Engineer: The target is the methylated-DNA-[protein]-cysteine S-methyltransferase DNA binding domain-containing protein.

Target sequence: MYKITTEDERKLAKLGAYQQAILRLLAEVPKGKVTTYGDLAKELSKRDTNWSPFASRAVGTTMRNNPCGPQIPCHRVIKSDGTVGNFRGGAKGAVEEKIAMLKDEGVTVRRGKIDLMDFRHKFKK

Starting minibinder: SFGLSDEAKEAILDRLHDRMFSFFEDLLDIVDETGSPELARMMRAKERALARIYRGVRRELYA

Predicted complex (target, then binder):
Amino acid sequence: MYKITTEDERKLAKLGAYQQAILRLLAEVPKGKVTTYGDLAKELSKRDTNWSPFASRAVGTTMRNNPCGPQIPCHRVIKSDGTVGNFRGGAKGAVEEKIAMLKDEGVTVRRGKIDLMDFRHKFKK
Amino acid sequence: SFGLSDEAKEAILDRLHDRMFSFFEDLLDIVDETGSPELARMMRAKERALARIYRGVRRELYA
Repeated sequence: MYKITTEDERKLAKLGAYQQAILRLLAEVPKGKVTTYGDLAKELSKRDTNWSPFASRAVGTTMRNNPCGPQIPCHRVIKSDGTVGNFRGGAKGAVEEKIAMLKDEGVTVRRGKIDLMDFRHKFKK
Repeated sequence: SFGLSDEAKEAILDRLHDRMFSFFEDLLDIVDETGSPELARMMRAKERALARIYRGVRRELYA
């Protein structure tokens, strides 16, 4: 898992508390695994019941505006149906780059889909 | 309750969460593309409504 640096801490300190929590949680997802937008929201809600398990816009916006990418790995966040989803707000060529990054990390991507049974990260308390 | 193990309860809740959250995954790009404050407000209201339902189901499973 990625170890957050002092420079990362400076960038994170500029974000709201929920955005910081999302990115710190995302840093736990190792190379060769993926998570989902829903799993991030759900796991944060388990850790702090004041946070909604359905904060979908907040999670999506945080991924688009990640100031610590790619080291804090927003490319490892996919949709709950196993499809890879957007990257960098849907910029041209960005989804292909996301798939290439995932494949380089050992994730099997077939026709834009990932088998979550094989690759979905399980967060620990 | 319901005669279910904790593992079964969590499996139900995880499946429910995935199904409910997928609705919002389809909307994320539309809300961002349109910039509509009315659509964003509706989306937040539905996020709150689904959170209440999800937490209610969790309470009943663990009652």

Analyst: Every structure and every effect on binding here is computed, not measured.

Engineer: What does M43E do? The binder's Met43, on helix 2, only grazes target Ser56 and Arg57.

Analyst: Predicted affinity falls sharply. Glu43 finds no steady partner, and binder Phe24 loses target Ser56. Placing an unpaired carboxylate near the interface may be costly. The starting design remains the incumbent.

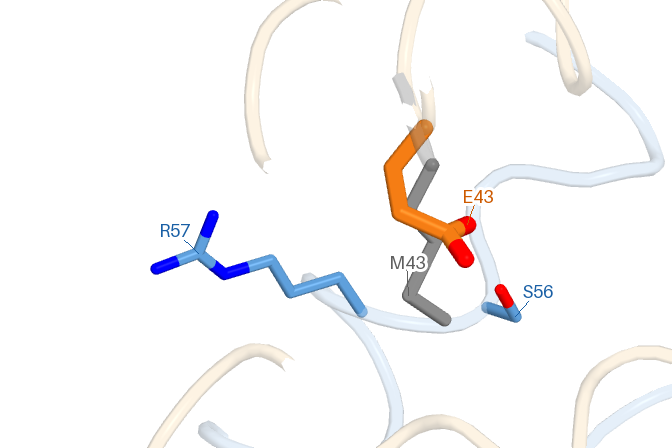
M43E, with the old side chain in gray, the new one in orange, and target Ser56 and Arg57 in blue. In every panel, a dashed line is a polar contact in that particular model; the text follows the consensus of the predictions, so the two can differ.

Engineer: And E47K? Binder Glu47 rests against target Phe54 and Ala55, and hydrogen-bonds to the Ser56 side chain and the backbone of Ser56 and Arg57.

Analyst: The modelled interaction gets much weaker. Lys47 merely brushes target Ser52, Phe54 and Ala55. Glutamate probably accepts hydrogen bonds from exposed backbone amides where a target helix begins, which lysine cannot do.

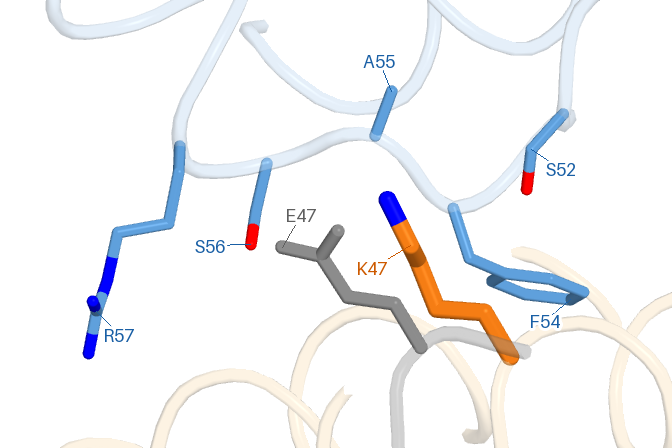
E47K beside target Ser52, Phe54, Ala55, Ser56 and Arg57.

Engineer: On binder helix 1, Asp18 touches target Ser80 and forms a salt bridge with Arg120, but sits near the like-charged Asp39. How does D18V fare?

Analyst: It underperforms in silico. Val18 hardly reaches Ser80 or Arg120. Although binder Asp14 picks up Arg120, losing the original bridge seems to outweigh any relief from repulsion.

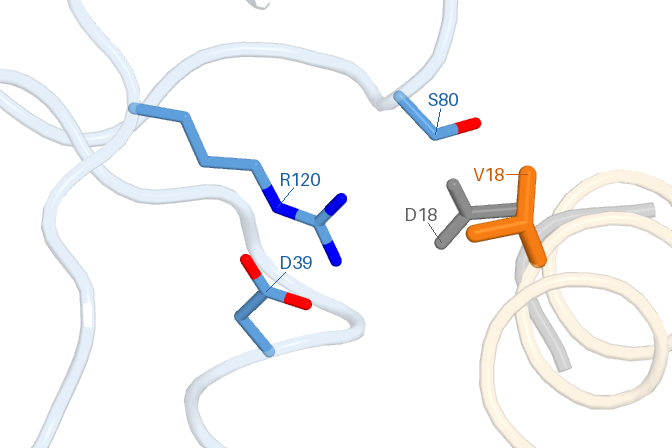
D18V with target Asp39, Ser80 and Arg120.

Engineer: What about F24L? Phe24, on the same binder helix, lies against target Phe54 and Ser56.

Analyst: This change is predicted to boost binding, and the variant becomes the incumbent. Leu24 keeps both contacts, while binder Met43 settles against target Arg57. A smaller hydrophobic side chain may fit this surface more comfortably.

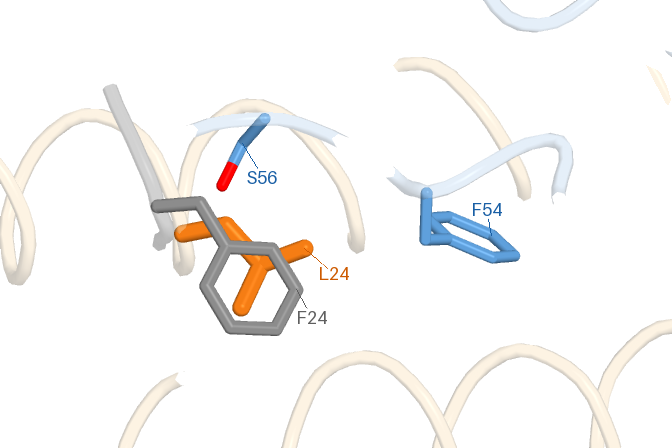
F24L next to target Phe54 and Ser56.

Engineer: With Leu24 in place, what does L50F do? Binder Leu50, on helix 2, also touches target Phe54.

Analyst: Predicted affinity is about the same, so the change is not kept. Phe50 still meets Phe54, suggesting that the ring adds little to what leucine provides.

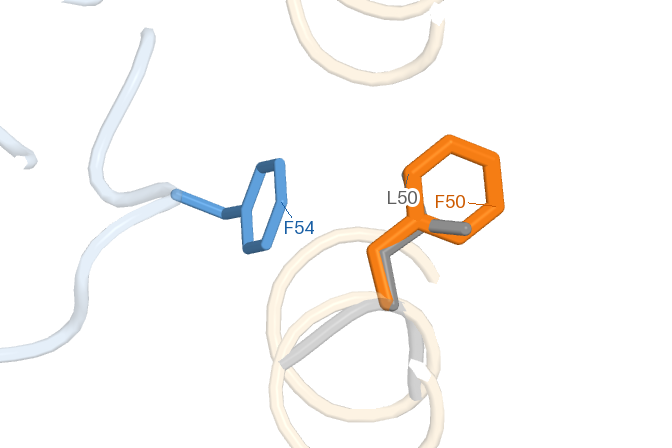
L50F alongside target Phe54.

Engineer: How about E47Y, replacing the binder glutamate that hydrogen-bonds to target Ser56 and Arg57?

Analyst: It is predicted to destabilize the complex severely. Tyr47 retains contact with target Phe54 but none of the hydrogen bonds. Its bulky ring and single hydroxyl apparently cannot stand in for a carboxylate.

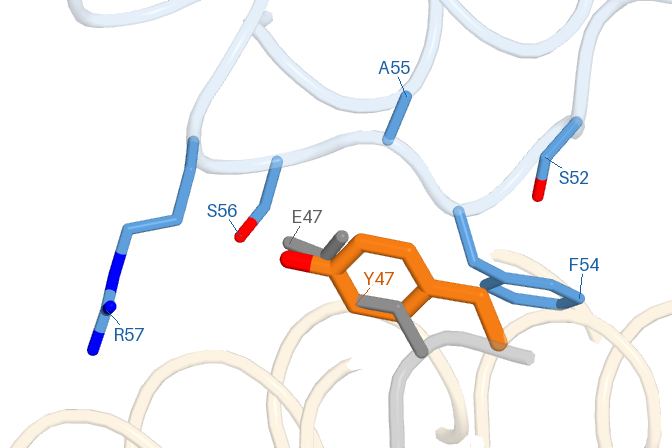
E47Y among target Ser52, Phe54, Ala55, Ser56 and Arg57.

Engineer: Binder Asp14, on helix 1, forms a salt bridge with target Lys42. What happens with D14L?

Analyst: The modelled interaction gets weaker. Leu14 makes only glancing contact with target Asp39, Lys42 and Arg120. This charged patch probably offers a hydrophobic side chain nothing to repay the lost bridge.

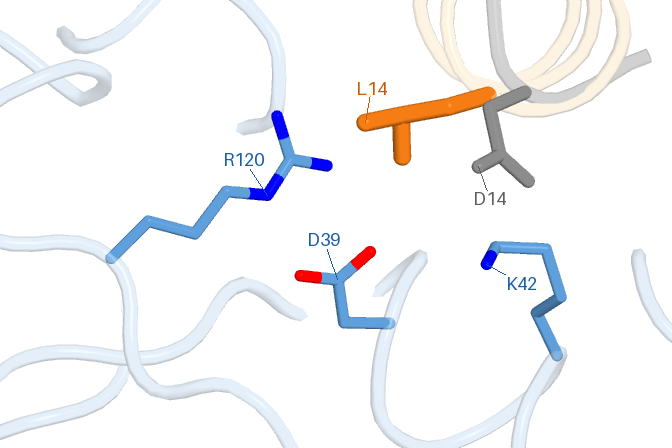
D14L near target Asp39, Lys42 and Arg120.

Engineer: And E47L? The incumbent's Glu47 lies along target Phe54, Ala55 and Ser56, besides making its hydrogen bonds.

Analyst: The variant underperforms by a wide margin in silico. Leu47 just skims Phe54, and binder Glu25 loses its contacts with target Lys79 and the Ser80 backbone. A nonpolar side chain likely leaves the target's hydrogen-bond donors unsatisfied.

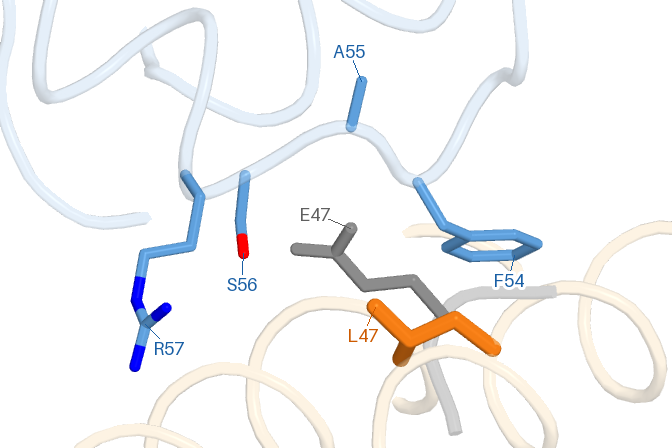
E47L with target Phe54, Ala55, Ser56 and Arg57.

Engineer: Binder Arg44, on helix 2, sits close to another positive charge, target Arg57. What does R44E bring?

Analyst: Predicted binding is essentially unchanged, and Arg44 stays. Glu44 does form a salt bridge with Arg57, so the contacts alone don't explain the result. Water may screen both the old repulsion and the new attraction.

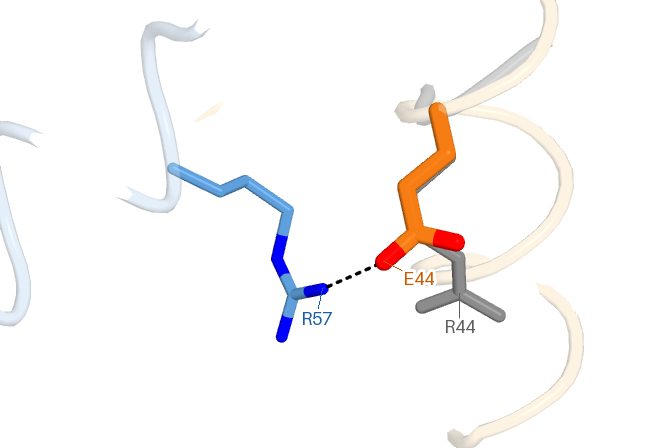
R44E beside target Arg57.

Engineer: What about L24N, where the binder's leucine rests on target Phe54 and Ser56?

Analyst: That is predicted to diminish binding. Asn24 holds no lasting contact with the target. It is close to leucine in size, so its polar amide is probably a poor match for the Phe54 ring.

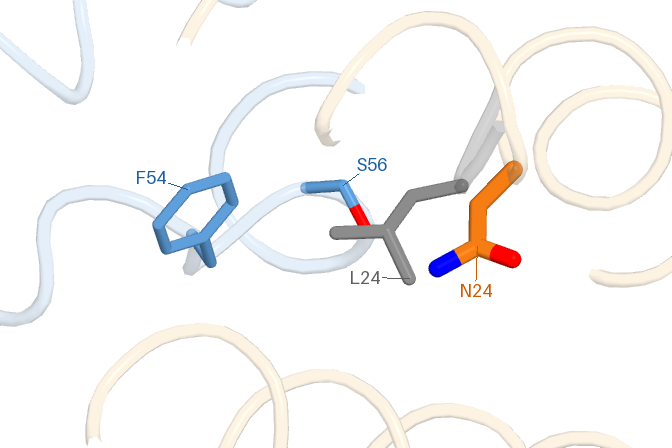
L24N with target Phe54 and Ser56.

Engineer: How does E47H compare with binder Glu47 and its hydrogen bonds to target Ser56 and Arg57?

Analyst: Predicted affinity falls steeply. His47 touches target Ser52 and Phe54 and hydrogen-bonds to Ser52, but the original network is gone. As with lysine, tyrosine and leucine, the missing carboxylate is the likely cause.

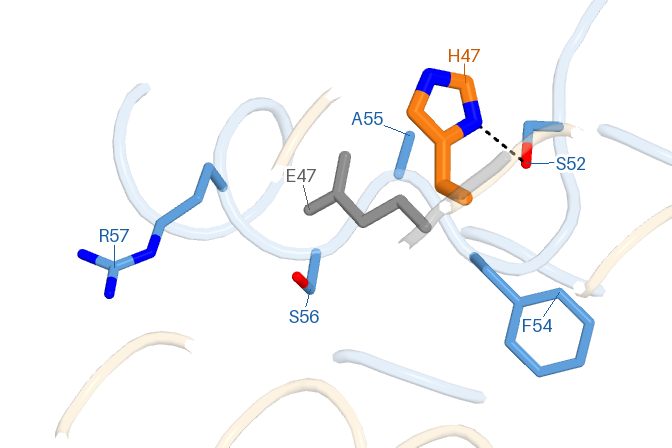
E47H near target Ser52, Phe54, Ala55, Ser56 and Arg57.

Engineer: Binder Arg55, on helix 2, hydrogen-bonds to the backbone of Thr49 and Trp51 in a target loop. What follows from R55L?

Analyst: The change is predicted to destabilize the complex. Leu55 leans on target Pro53 instead, which seemingly does not make up for arginine's ability to donate hydrogen bonds to backbone carbonyls.

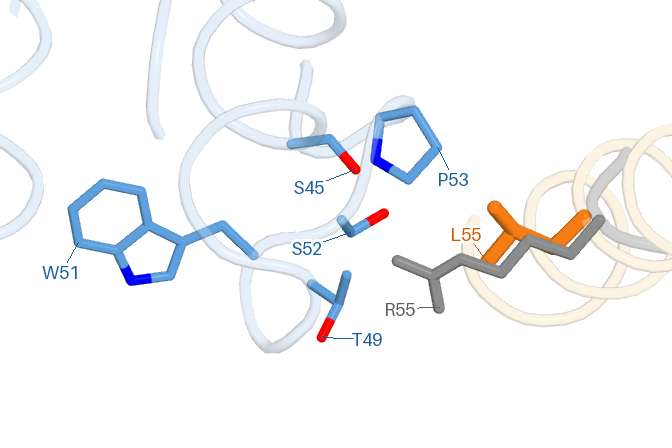
R55L with target Ser45, Thr49, Trp51, Ser52 and Pro53.

Engineer: And R55I, starting from that same arginine and its bonds to the target loop?

Analyst: It also underperforms the incumbent in silico. Ile55 scarcely meets target Pro53, and binder Glu47 slips off target Phe54. Both replacements are shorter and nonpolar, suggesting that reach and hydrogen bonding matter here.

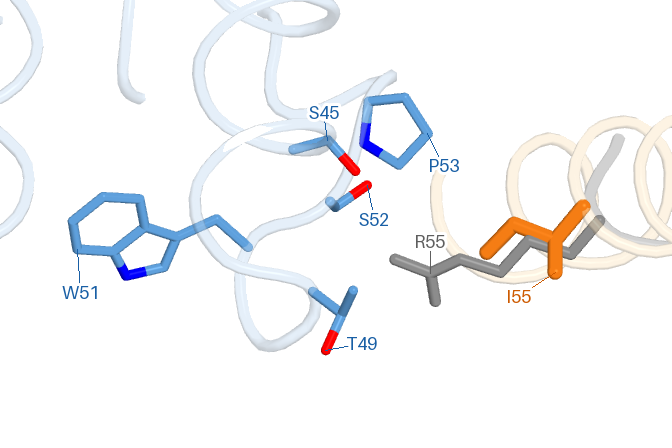
R55I beside target Ser45, Thr49, Trp51, Ser52 and Pro53.

Engineer: In the incumbent, Met43 lies against target Arg57. What does M43H do?

Analyst: The modelled interaction gets stronger, and His43 joins Leu24 in the new incumbent. It hydrogen-bonds to target Ser56, and binder His17 regains contact with target Pro53. Some contacts go, including that of Leu24 with Ser56, but the new bond, which neither methionine nor glutamate makes, plausibly outweighs them.

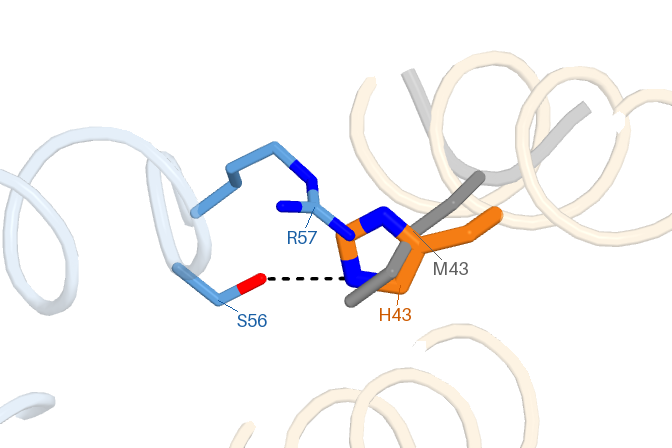
M43H next to target Ser56 and Arg57.

Engineer: From there, what about H43A, replacing the histidine bonded to target Ser56?

Analyst: Predicted affinity falls, so His43 stays. Ala43 has no stable target contact, and binder Glu47 also loses its bond to the Ser56 side chain. Histidine may therefore both engage that serine and help position it for Glu47.

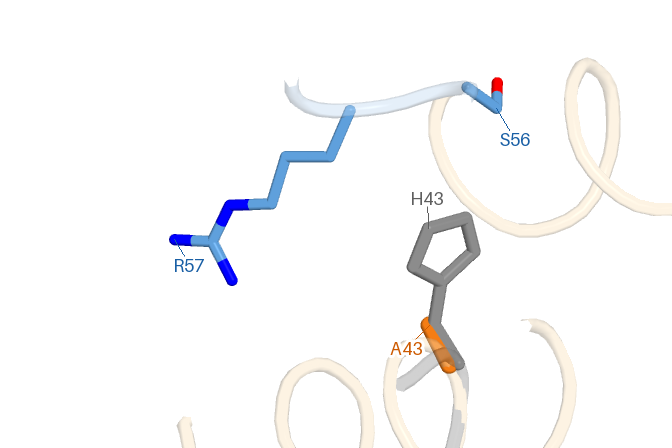
H43A with target Ser56 and Arg57.

Engineer: Binder His17, on helix 1, nestles among target Gly38, Lys42, Pro53 and Phe54, and hydrogen-bonds to the Pro53 backbone. How does H17D fare?

Analyst: It is predicted to diminish binding greatly. The binder cannot be placed reliably, so the contacts of Asp17 are unknown. Aspartate lacks both the ring and the hydrogen-bond donor that presumably suit histidine to this niche.

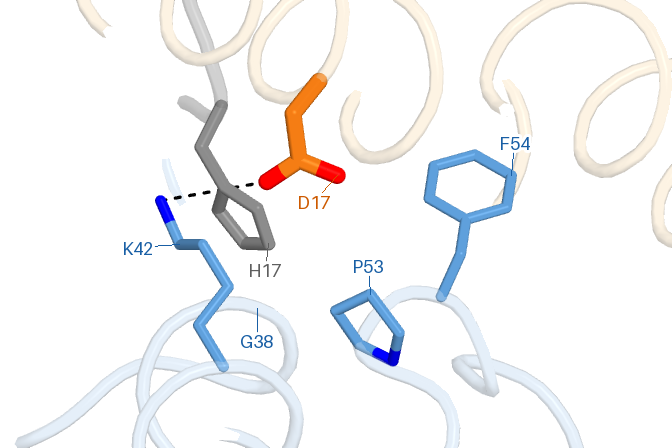
H17D among target Gly38, Lys42, Pro53 and Phe54.

Engineer: Which variant ranks highest overall?

Analyst: The one carrying F24L+M43H. It far outperforms the starting design in silico, and its interface is predicted with confidence.

Its sequence: SFGLSDEAKEAILDRLHDRMFSFLEDLLDIVDETGSPELARMHRAKERALARIYRGVRRELYA

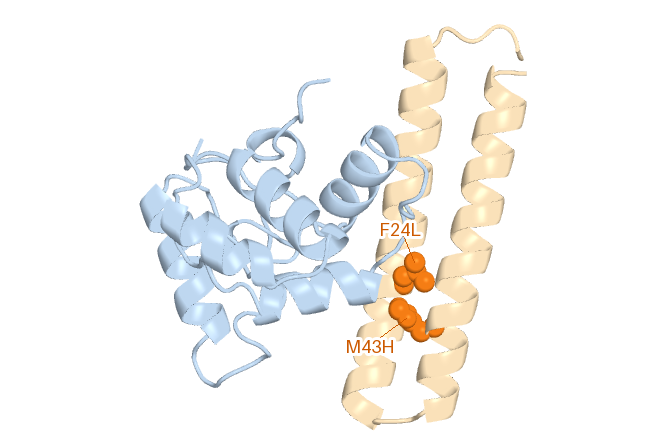
The whole final complex, with the target in pale blue, the binder in pale orange, and the F24L+M43H side chains as orange spheres.

Engineer: So what does this target want from a binder?

Analyst: The predictions favor two polar anchors on the binder. One is glutamate at 47, hydrogen-bonded to target Ser56 and the Arg57 backbone. The other is histidine at 17, against target Pro53, although only one alternative is compared there. Histidine at 43 adds another bond to Ser56.

Target Phe54 is surrounded by binder Met20, Phe21, Leu24, Leu50 and Tyr54, of which only 24 and 50 are varied. Leucine is preferred at 24 over a larger ring or a polar amide, while 50 accepts leucine or phenylalanine.

Around that core, the predictions favor binder aspartates at 14 and 18, facing target Lys42 and Arg120. They also favor arginine at 55, though its loop bonds do not appear in the final model. Binder position 44 tolerates either charge. They argue against replacing Glu47, putting an acid at 17 or 43, trimming 43 to alanine, or trading the charged side chains at 14, 18 and 55 for hydrophobic ones.